Substitutions in a minibinder against a C40 family peptidase

The starting design was an 85-residue minibinder that laid its first and third helices against a C40 family peptidase from Enterobacterales, possibly a single domain of that protein. All structures and binding effects described here were inferred by computation, and none was measured.

Target sequence: MSKFYSKWKGVKYKWGGTSMAGIDCSAFTREAFKKLHISLPRTTTEQIKHGTEVQKSNLKIGDLVFFKTTPQQRHVGIYVGNGKFMHASSSKGVTISSLDNPYWVEHYELSKRITS

Starting binder sequence: MSQEAMRRLLIELFIAAGRDLRRRIRRSGRRLSRAARRFNRAFDRFLRRARSRDRNGEFNVAAITDEEFALMVELMDRAEEDADR

Backbone model:
């Protein structure tokens, strides 16, 4: 459990040449916002408490999108426009998925805009 | 927070994700699907435009229009969905 988390602690990450395999969804959003000098908490359950709620119809690039994939599990990604979001997947690493895909429609929870 | 900084970050992340997708498809050993070929061609053009780096060695995100980026994310999504089948 904690060993996956420990692998990312303190490691310098380079975007252009570095594989993103193994990063989880909330670590991905946290690292992305860290590049913008915005500190997000480590877990999805805490991240969902940040920012201002945004309706799906009003999404802008950079908004966080949250999903309840099971009753006990929440997933998070970053909206990239055109109904698509970027997120870390355990099988694919960082990837693009559609908010219009039936699976993601079914599990959609809410979205948040992180400001300053 | 600057929308330009967010946009630059997302384009950089997209480039990394796109390179990783190519590696995954190549390592599969399978013939390229139509979606994968469309993505590869568009991604090559996209990279050539982004390769014109600014003075800090970063990608030239100003050369990429919002419409072009939207198209690229659509093409990646289609290529990813096709790989899932």
């Amino acid at each position: 459990m904690s060993k996956f988390y420990s692998k990312w602690k303190g490691v310098k990450y380079k975007w252009g040449g570095t594989s993103m395999a193994g990063i989880d969804c909330s670590a991905f959003t946290r690292e992305a916002f860290k590049k913008l000098h915005i500190s997000l908490p480590r877990t999805t359950t805490e991240q969902i408490k940040h920012g201002t709620e945004v309706q799906k119809s009003n999404l802008k690039i950079g908004d966080l999108v949250f999903f309840k994939t099971t009753p006990q599990q929440r997933h998070v990604g970053i909206y990239v426009g055109n109904g698509k979001f970027m997120h870390a997947s355990s099988s694919k690493g960082v990837t693009i998925s559609s908010l219009d895909n039936p699976y993601w429609v079914e599990h959609y929870e809410l979205s948040k805009r992180i400001t300053s | 927070m600057s929308q330009e900084a967010m946009r630059r970050l997302l384009i950089e992340l997209f480039i990394a994700a796109g390179r990783d997708l190519r590696r995954r498809i190549r390592r599969s050993g399978r013939r390229l699907s139509r979606a994968a070929r469309r993505f590869n061609r568009a991604f090559d053009r996209f990279l050539r435009r982004a390769r014109s780096r600014d003075r800090n060695g970063e990608f030239n995100v100003a050369a990429i229009t919002d419409e072009e980026f939207a198209l690229m994310v659509e093409l990646m999504d289609r290529a990813e969905e096709d790989a899932d089948r």

Along the binder's first helix, Met6, Leu9, Leu10 and Leu13 covered a largely hydrophobic target surface that included Trp15, Phe28, Phe33, Leu36 and Val80. On its third helix, Val73 and Met76 lay against target Val80 and Ile96, respectively, while acidic side chains paired with target Lys84 and Lys92. Every substitution below was made in the binder, and each mutant was compared with its parent, the best design up to that point.

The first mutant combined Met1Phe and Val73Phe. Met1 had rested on target Leu36 and Ile38, and Val73 on target Val80 and Lys84. The modelled interaction got much weaker. No reliable pose emerged, so neither ring could be placed or blamed individually.

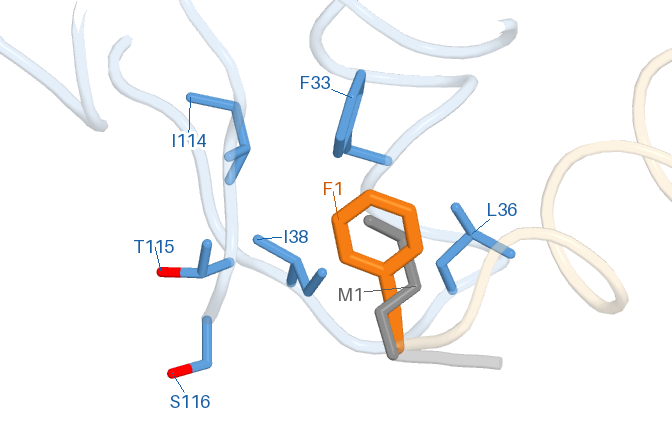
Met1Phe near target Phe33, Leu36 and Ile38, with the old side chain in gray, the new one in orange and target residues in blue. Throughout, dashed lines are the polar contacts of just the one model drawn; only those that persist from model to model count as bonds in the text.

Arg19Leu changed a residue with no lasting target contact, and the accompanying Phe69Trp one that only grazed target Val80. The pair was predicted to improve binding and became the parent. Trp69 lay against target Val80 and hydrogen-bonded to its backbone, and binder Ala70 gained a backbone hydrogen bond to target Asn82. Tryptophan's ring NH, which phenylalanine lacks, plausibly helped, although the two substitutions were never separated.

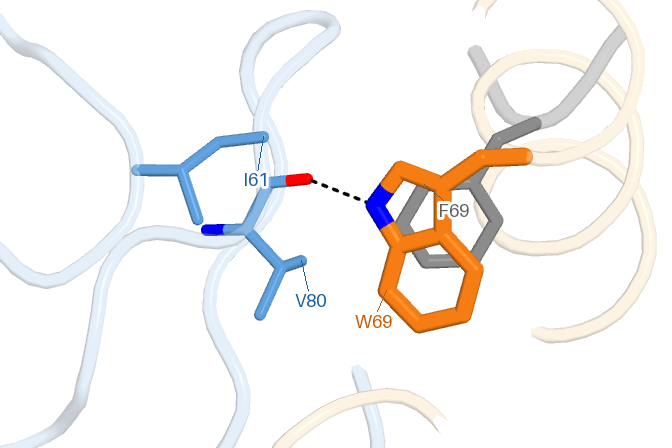
Phe69Trp beside target Ile61 and Val80.

Leu9Gln and Leu10Val came next. Leu9 had touched target Ala32, Lys35 and Leu36, and Leu10 target Ile78 and Val80. The mutant scored about level with the parent and was set aside. Gln9 hydrogen-bonded to the backbone of target Ala32, and Val10 met target Ile61 and Val80, perhaps offsetting contacts lost along the third helix.

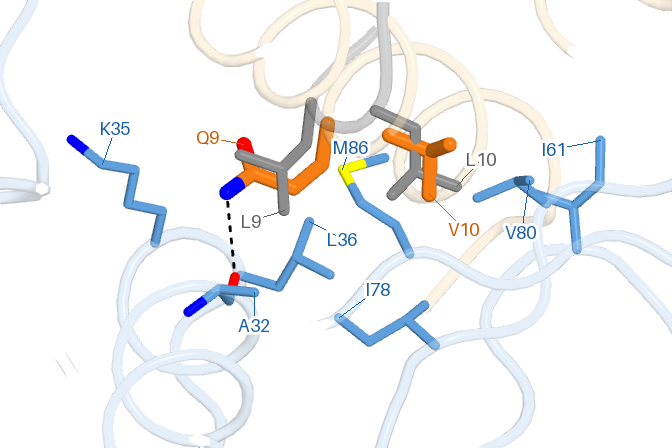
Leu9Gln and Leu10Val among target Ala32, Lys35, Leu36, Ile61 and Val80.

Val73Phe was then paired with Asp77His. In the parent, Val73 sat among target Val80, Lys84 and Ile96, while Asp77 touched target Ser97 and formed a salt bridge with Lys84. This was predicted to impair binding severely. The binder shifted, losing that bridge and the Trp69 hydrogen bond. Crowding by the ring, loss of the charge, or both could have been responsible.

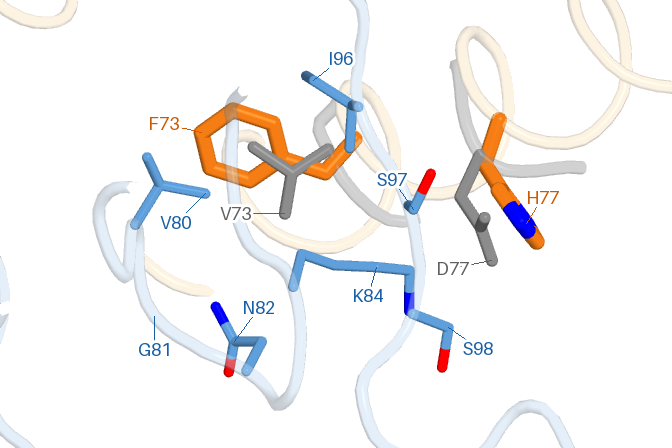
Val73Phe and Asp77His near target Val80, Lys84, Ile96 and Ser97.

Met6Tyr and Leu10Met altered neighbours on the first helix. Met6 had contacted target Phe33, Leu36, Ile61 and Gly62, and Leu10 target Ile78 and Val80. The mutant scored below the parent. Both replacements kept those partners, and Tyr6 added a hydrogen bond to the backbone of target Ile114. However, binder Trp69 and Val73 stopped packing against target Val80, suggesting that local gains disturbed the other helix.

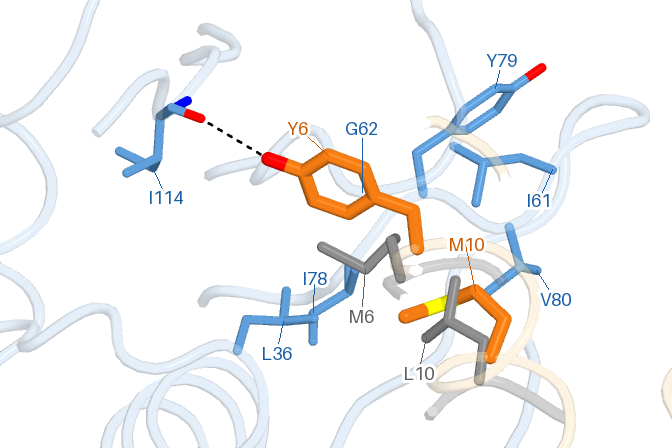
Met6Tyr and Leu10Met near target Leu36, Ile61, Val80 and Ile114.

Val73Tyr came with Glu74Ser. Val73 had nestled among target Val80, Lys84 and Ile96, and Glu74 had bonded to target Asn82 and Lys84. The modelled interaction became far weaker. Tyr73 kept valine's neighbours, but the pose moved, Ser74 held nothing steadily, and Trp69 came away from target Val80. Added bulk and lost polar bonds were both plausible causes.

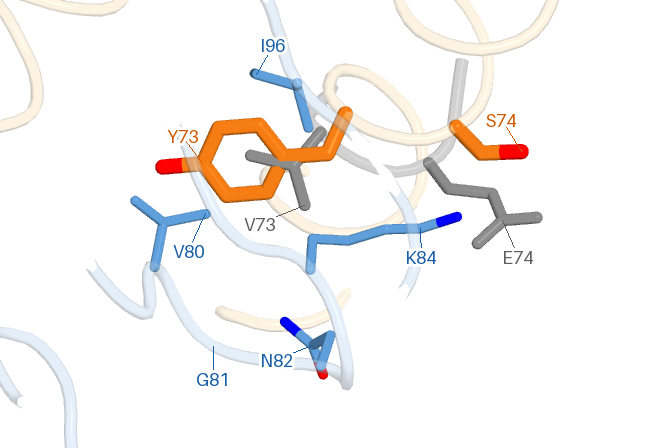
Val73Tyr and Glu74Ser beside target Val80, Asn82, Lys84 and Ile96.

Phe14Leu and Val73Ala shrank two side chains that had both touched target Ile96. Together they were predicted to diminish binding. Leu14 still reached that residue, whereas Ala73 lost target Val80 and Ile96 and kept only Lys84. Alanine probably left the site underfilled.

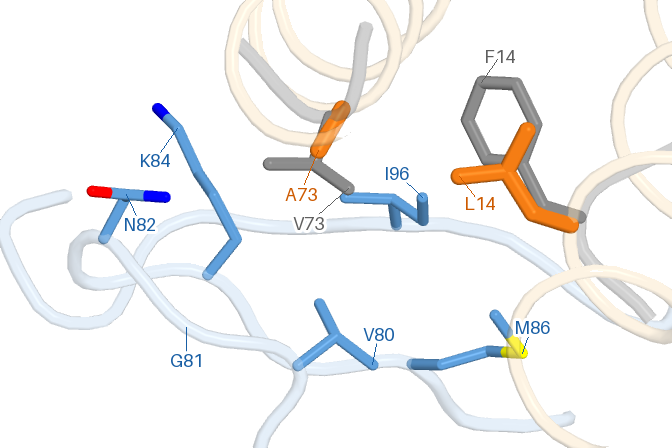
Phe14Leu and Val73Ala near target Val80, Lys84 and Ile96.

Glu12Phe and Arg23Met replaced charged residues that had no persistent hold on the target. The mutant scored below the parent. Phe12 picked up target Val11 and Met23 stayed free, so the contacts did not explain the decline.

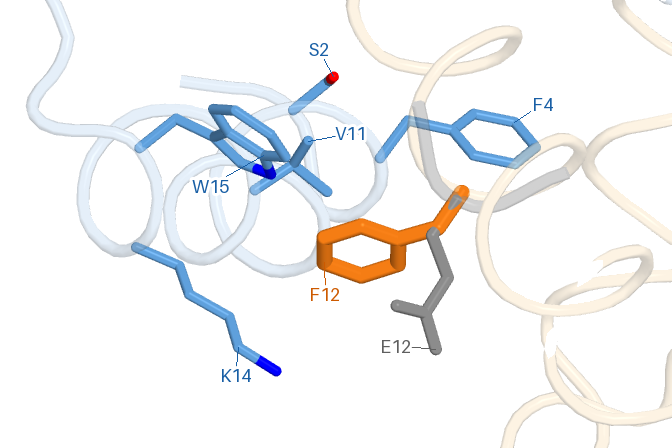
Glu12Phe near target Phe4, Val11 and Trp15.

Glu12Asp and Ile15Asp likewise changed residues without regular target partners. Predicted binding was about the same, and the parent stayed. In a shifted pose, Asp12 touched target Phe4 and formed a salt bridge with Lys35, but binder Met6 lost target Phe33 and binder Leu13 lost target Met86. The gains and losses appeared to cancel.

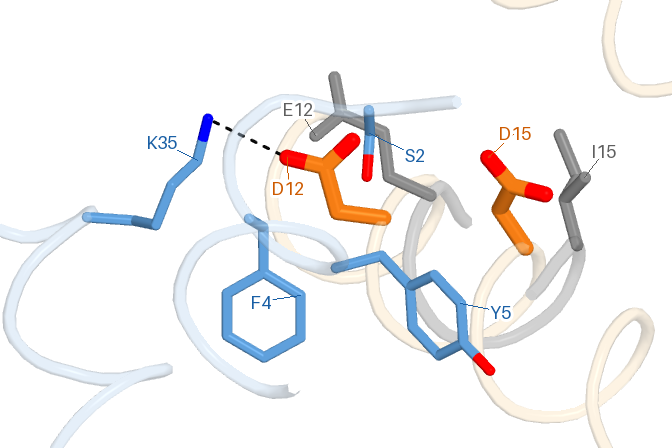
Glu12Asp and Ile15Asp near target Ser2, Phe4 and Lys35.

Arg23Ser, at a position with no steady contact, accompanied Asp77Trp, which removed an acid paired with target Lys84. The modelled interaction held roughly constant, and neither was kept. Trp77 spread over target Lys84, Ile96, Ser97 and Ser98, so broad packing may have compensated for the salt bridge.

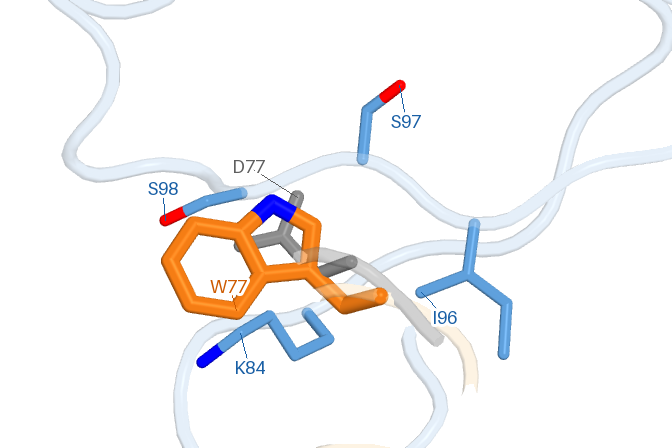
Asp77Trp against target Lys84, Ile96, Ser97 and Ser98.

In the mutant with Glu74Arg and Asp84Glu, both original acids had paired with lysines: Glu74 with target Lys84 and Asp84 with target Lys92. The combination was predicted to impair binding. Glu84 preserved its bridge, but Arg74 lost glutamate's hydrogen bond to target Asn82 and only brushed target Lys84. Putting a positive charge beside a lysine was the likelier cost.

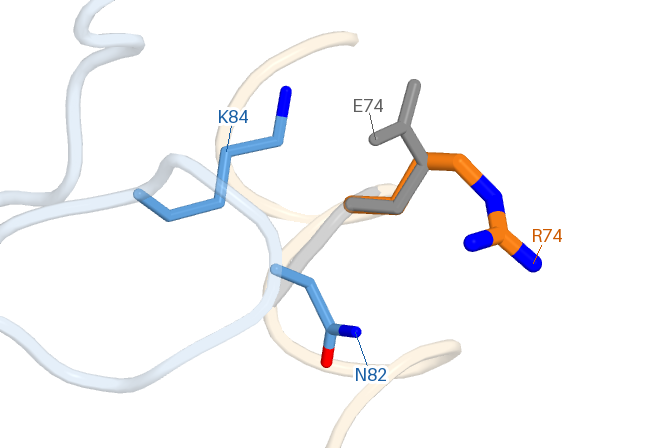
Glu74Arg beside target Asn82 and Lys84.

Leu9Phe was tested with Arg24Lys. Leu9 had lain across target Ala32, Lys35 and Leu36, and Arg24 against target Lys92. The mutant scored far below the parent. Phe9 no longer met target Leu36, and Lys24 had no stable partner. A rigid ring may have fitted the target helix poorly, though either substitution could have contributed.

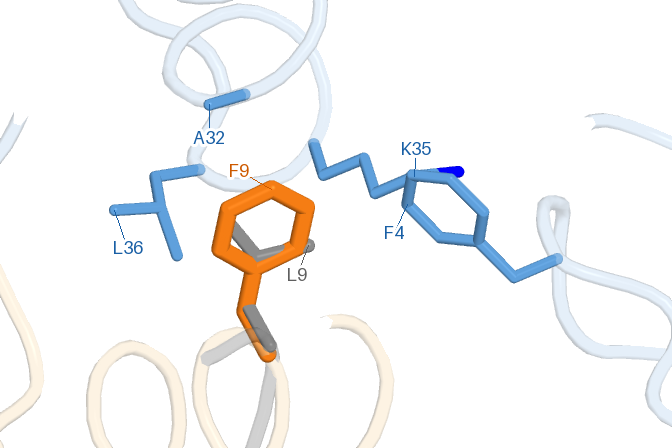
Leu9Phe near target Ala32, Lys35 and Leu36.

Leu13Gly and Glu80Arg affected both contact helices. Leu13 had sat against target Trp15, Phe28 and Met86, while Glu80 had bonded to target Lys92 and Thr95. A large loss of binding was predicted. Gly13 scarcely reached the hydrophobic patch, Arg80 traded the salt bridge for a hydrogen bond to the backbone of target Ile96, and the binder shifted. Glycine probably left a cavity and may have loosened the helix, with the charge reversal a possible further cost.

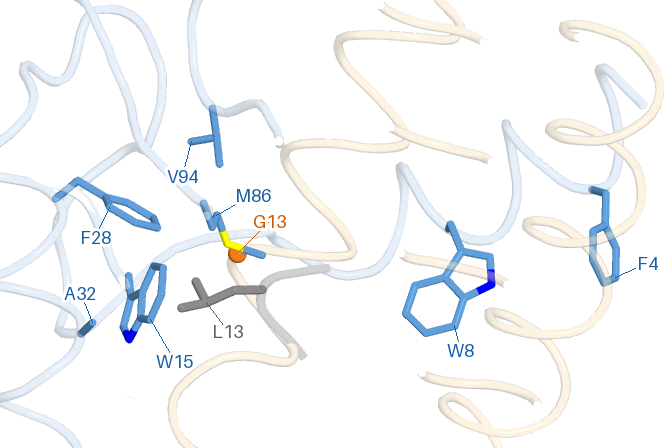
Leu13Gly facing target Trp15, Phe28 and Met86.

Val73Ile enlarged the residue between target Val80, Lys84 and Ile96, while Asp84Ala removed the partner of target Lys92. The mutant scored much like the parent and was not adopted. Although the pose shifted, Ile73 kept valine's contacts. A slightly larger aliphatic group seemed acceptable, and the Asp84 bridge dispensable in this combination.

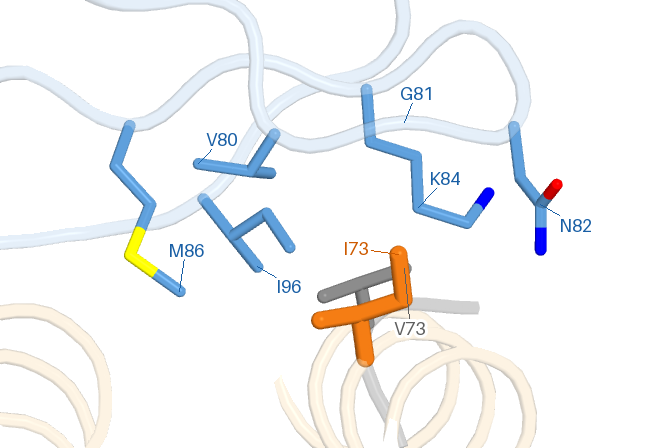
Val73Ile among target Val80, Lys84 and Ile96.

Phe14Tyr and Ala16Asn added polar groups where Phe14 had touched target Ile96 and Ala16 had skimmed target Val11. Predicted binding hardly moved, leaving the parent in place. Both replacements kept those contacts without forming new hydrogen bonds to the target, which may explain the indifference.

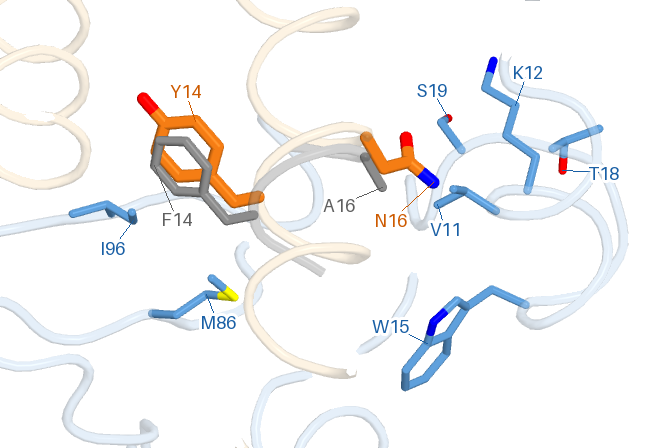
Phe14Tyr and Ala16Asn near target Val11, Trp15 and Ile96.

Leu9Tyr and Trp69Leu followed. Leu9 had covered target Ala32, Lys35 and Leu36, and Trp69 had bonded to the backbone of target Val80. The pair was predicted to diminish binding sharply, and no dependable pose was found. Leucine cannot donate a side-chain hydrogen bond, and tyrosine put another ring at position 9, but these explanations remained conjecture.

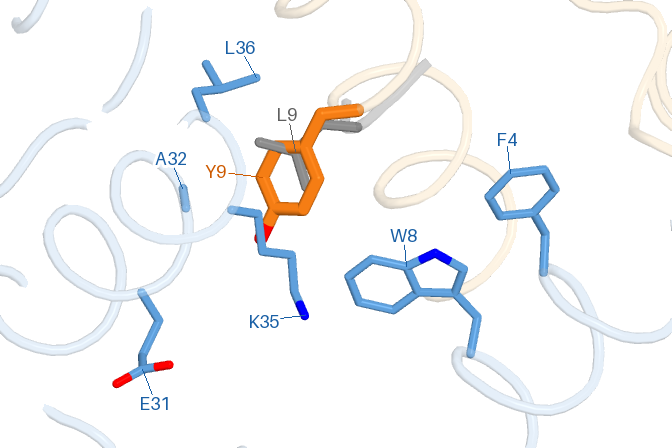
Leu9Tyr near target Ala32, Lys35 and Leu36.

Leu9Ile revisited the contact with target Ala32, Lys35 and Leu36, alongside Arg23Gln at a position without a steady partner. The modelled interaction was essentially unchanged, so the parent remained. Ile9 exchanged target Ala32 for Trp15 and kept the others, suggesting that similar size mattered more than exact branching.

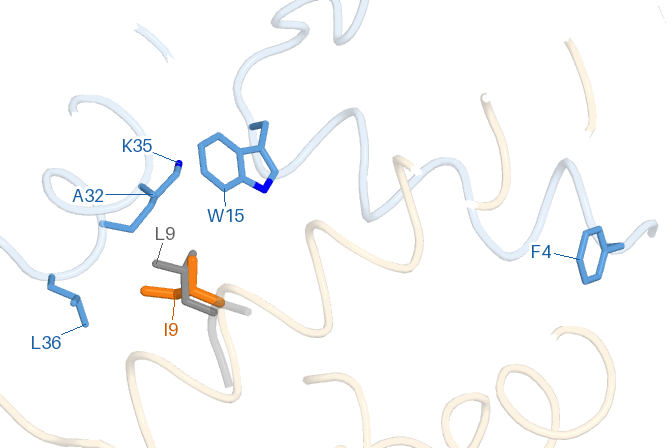
Leu9Ile beside target Trp15, Lys35 and Leu36.

Leu13Glu was combined with Val73Leu. Leu13 had contacted target Trp15, Phe28 and Met86, and Val73 target Val80, Lys84 and Ile96. The mutant scored on a par with the parent and was not carried forward. Leu73 kept valine's partners. Glu13 still touched target Phe28 and Met86 and reached Lys35 with its charge, so unlike glycine it apparently supplied enough packing, helped by a salt bridge.

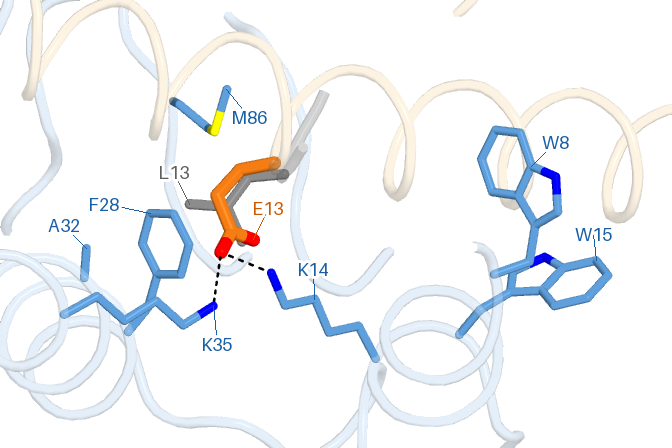
Leu13Glu near target Phe28, Lys35 and Met86.

Ala50Leu, in the second helix, and Phe59Pro, in a loop, changed residues with no sustained target contact. They were predicted to boost binding, and this mutant became the parent. Neither new residue engaged the target steadily, and no interface contact was gained. Better internal packing or a stiffer loop was possible, but the contacts offered no explanation.

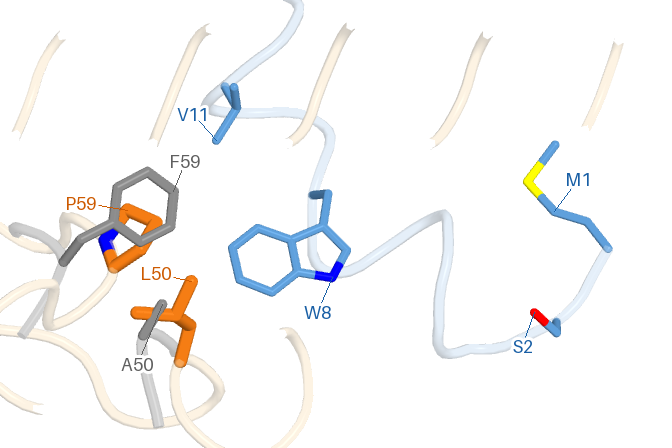
Ala50Leu and Phe59Pro, shown with target Met1, Ser2, Trp8 and Val11.

That mutant was the best design overall. It carried Arg19Leu, Ala50Leu, Phe59Pro and Phe69Trp, scored far above the start, and had a confidently predicted interface.

Final binder sequence: MSQEAMRRLLIELFIAAGLDLRRRIRRSGRRLSRAARRFNRAFDRFLRRLRSRDRNGEPNVAAITDEEWALMVELMDRAEEDADR

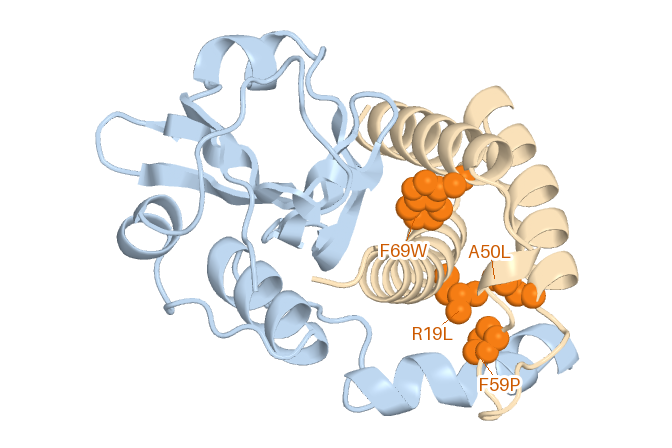
The final complex, with the target pale blue, the binder pale orange and side chains that differ from the start as orange spheres.

For this target, the predictions favored a binder whose Met6, Leu9, Leu10 and Leu13 covered the hydrophobic surface around target Phe28, Leu36, Val80 and Met86. Position 9 tolerated isoleucine or glutamine, and position 13 tolerated glutamate able to reach target Lys35. On the third helix, they favored tryptophan at 69, bonded to the backbone of target Val80, a medium aliphatic residue at 73, and glutamate at 74 beside target Asn82 and Lys84. The acids at 77 and 84 appeared more replaceable. The substitutions to avoid, with the caution that all were tested in pairs, were aromatic rings at 9 or 73, alanine at 73, glycine at 13, and arginine at 74 or 80 near the target's lysines.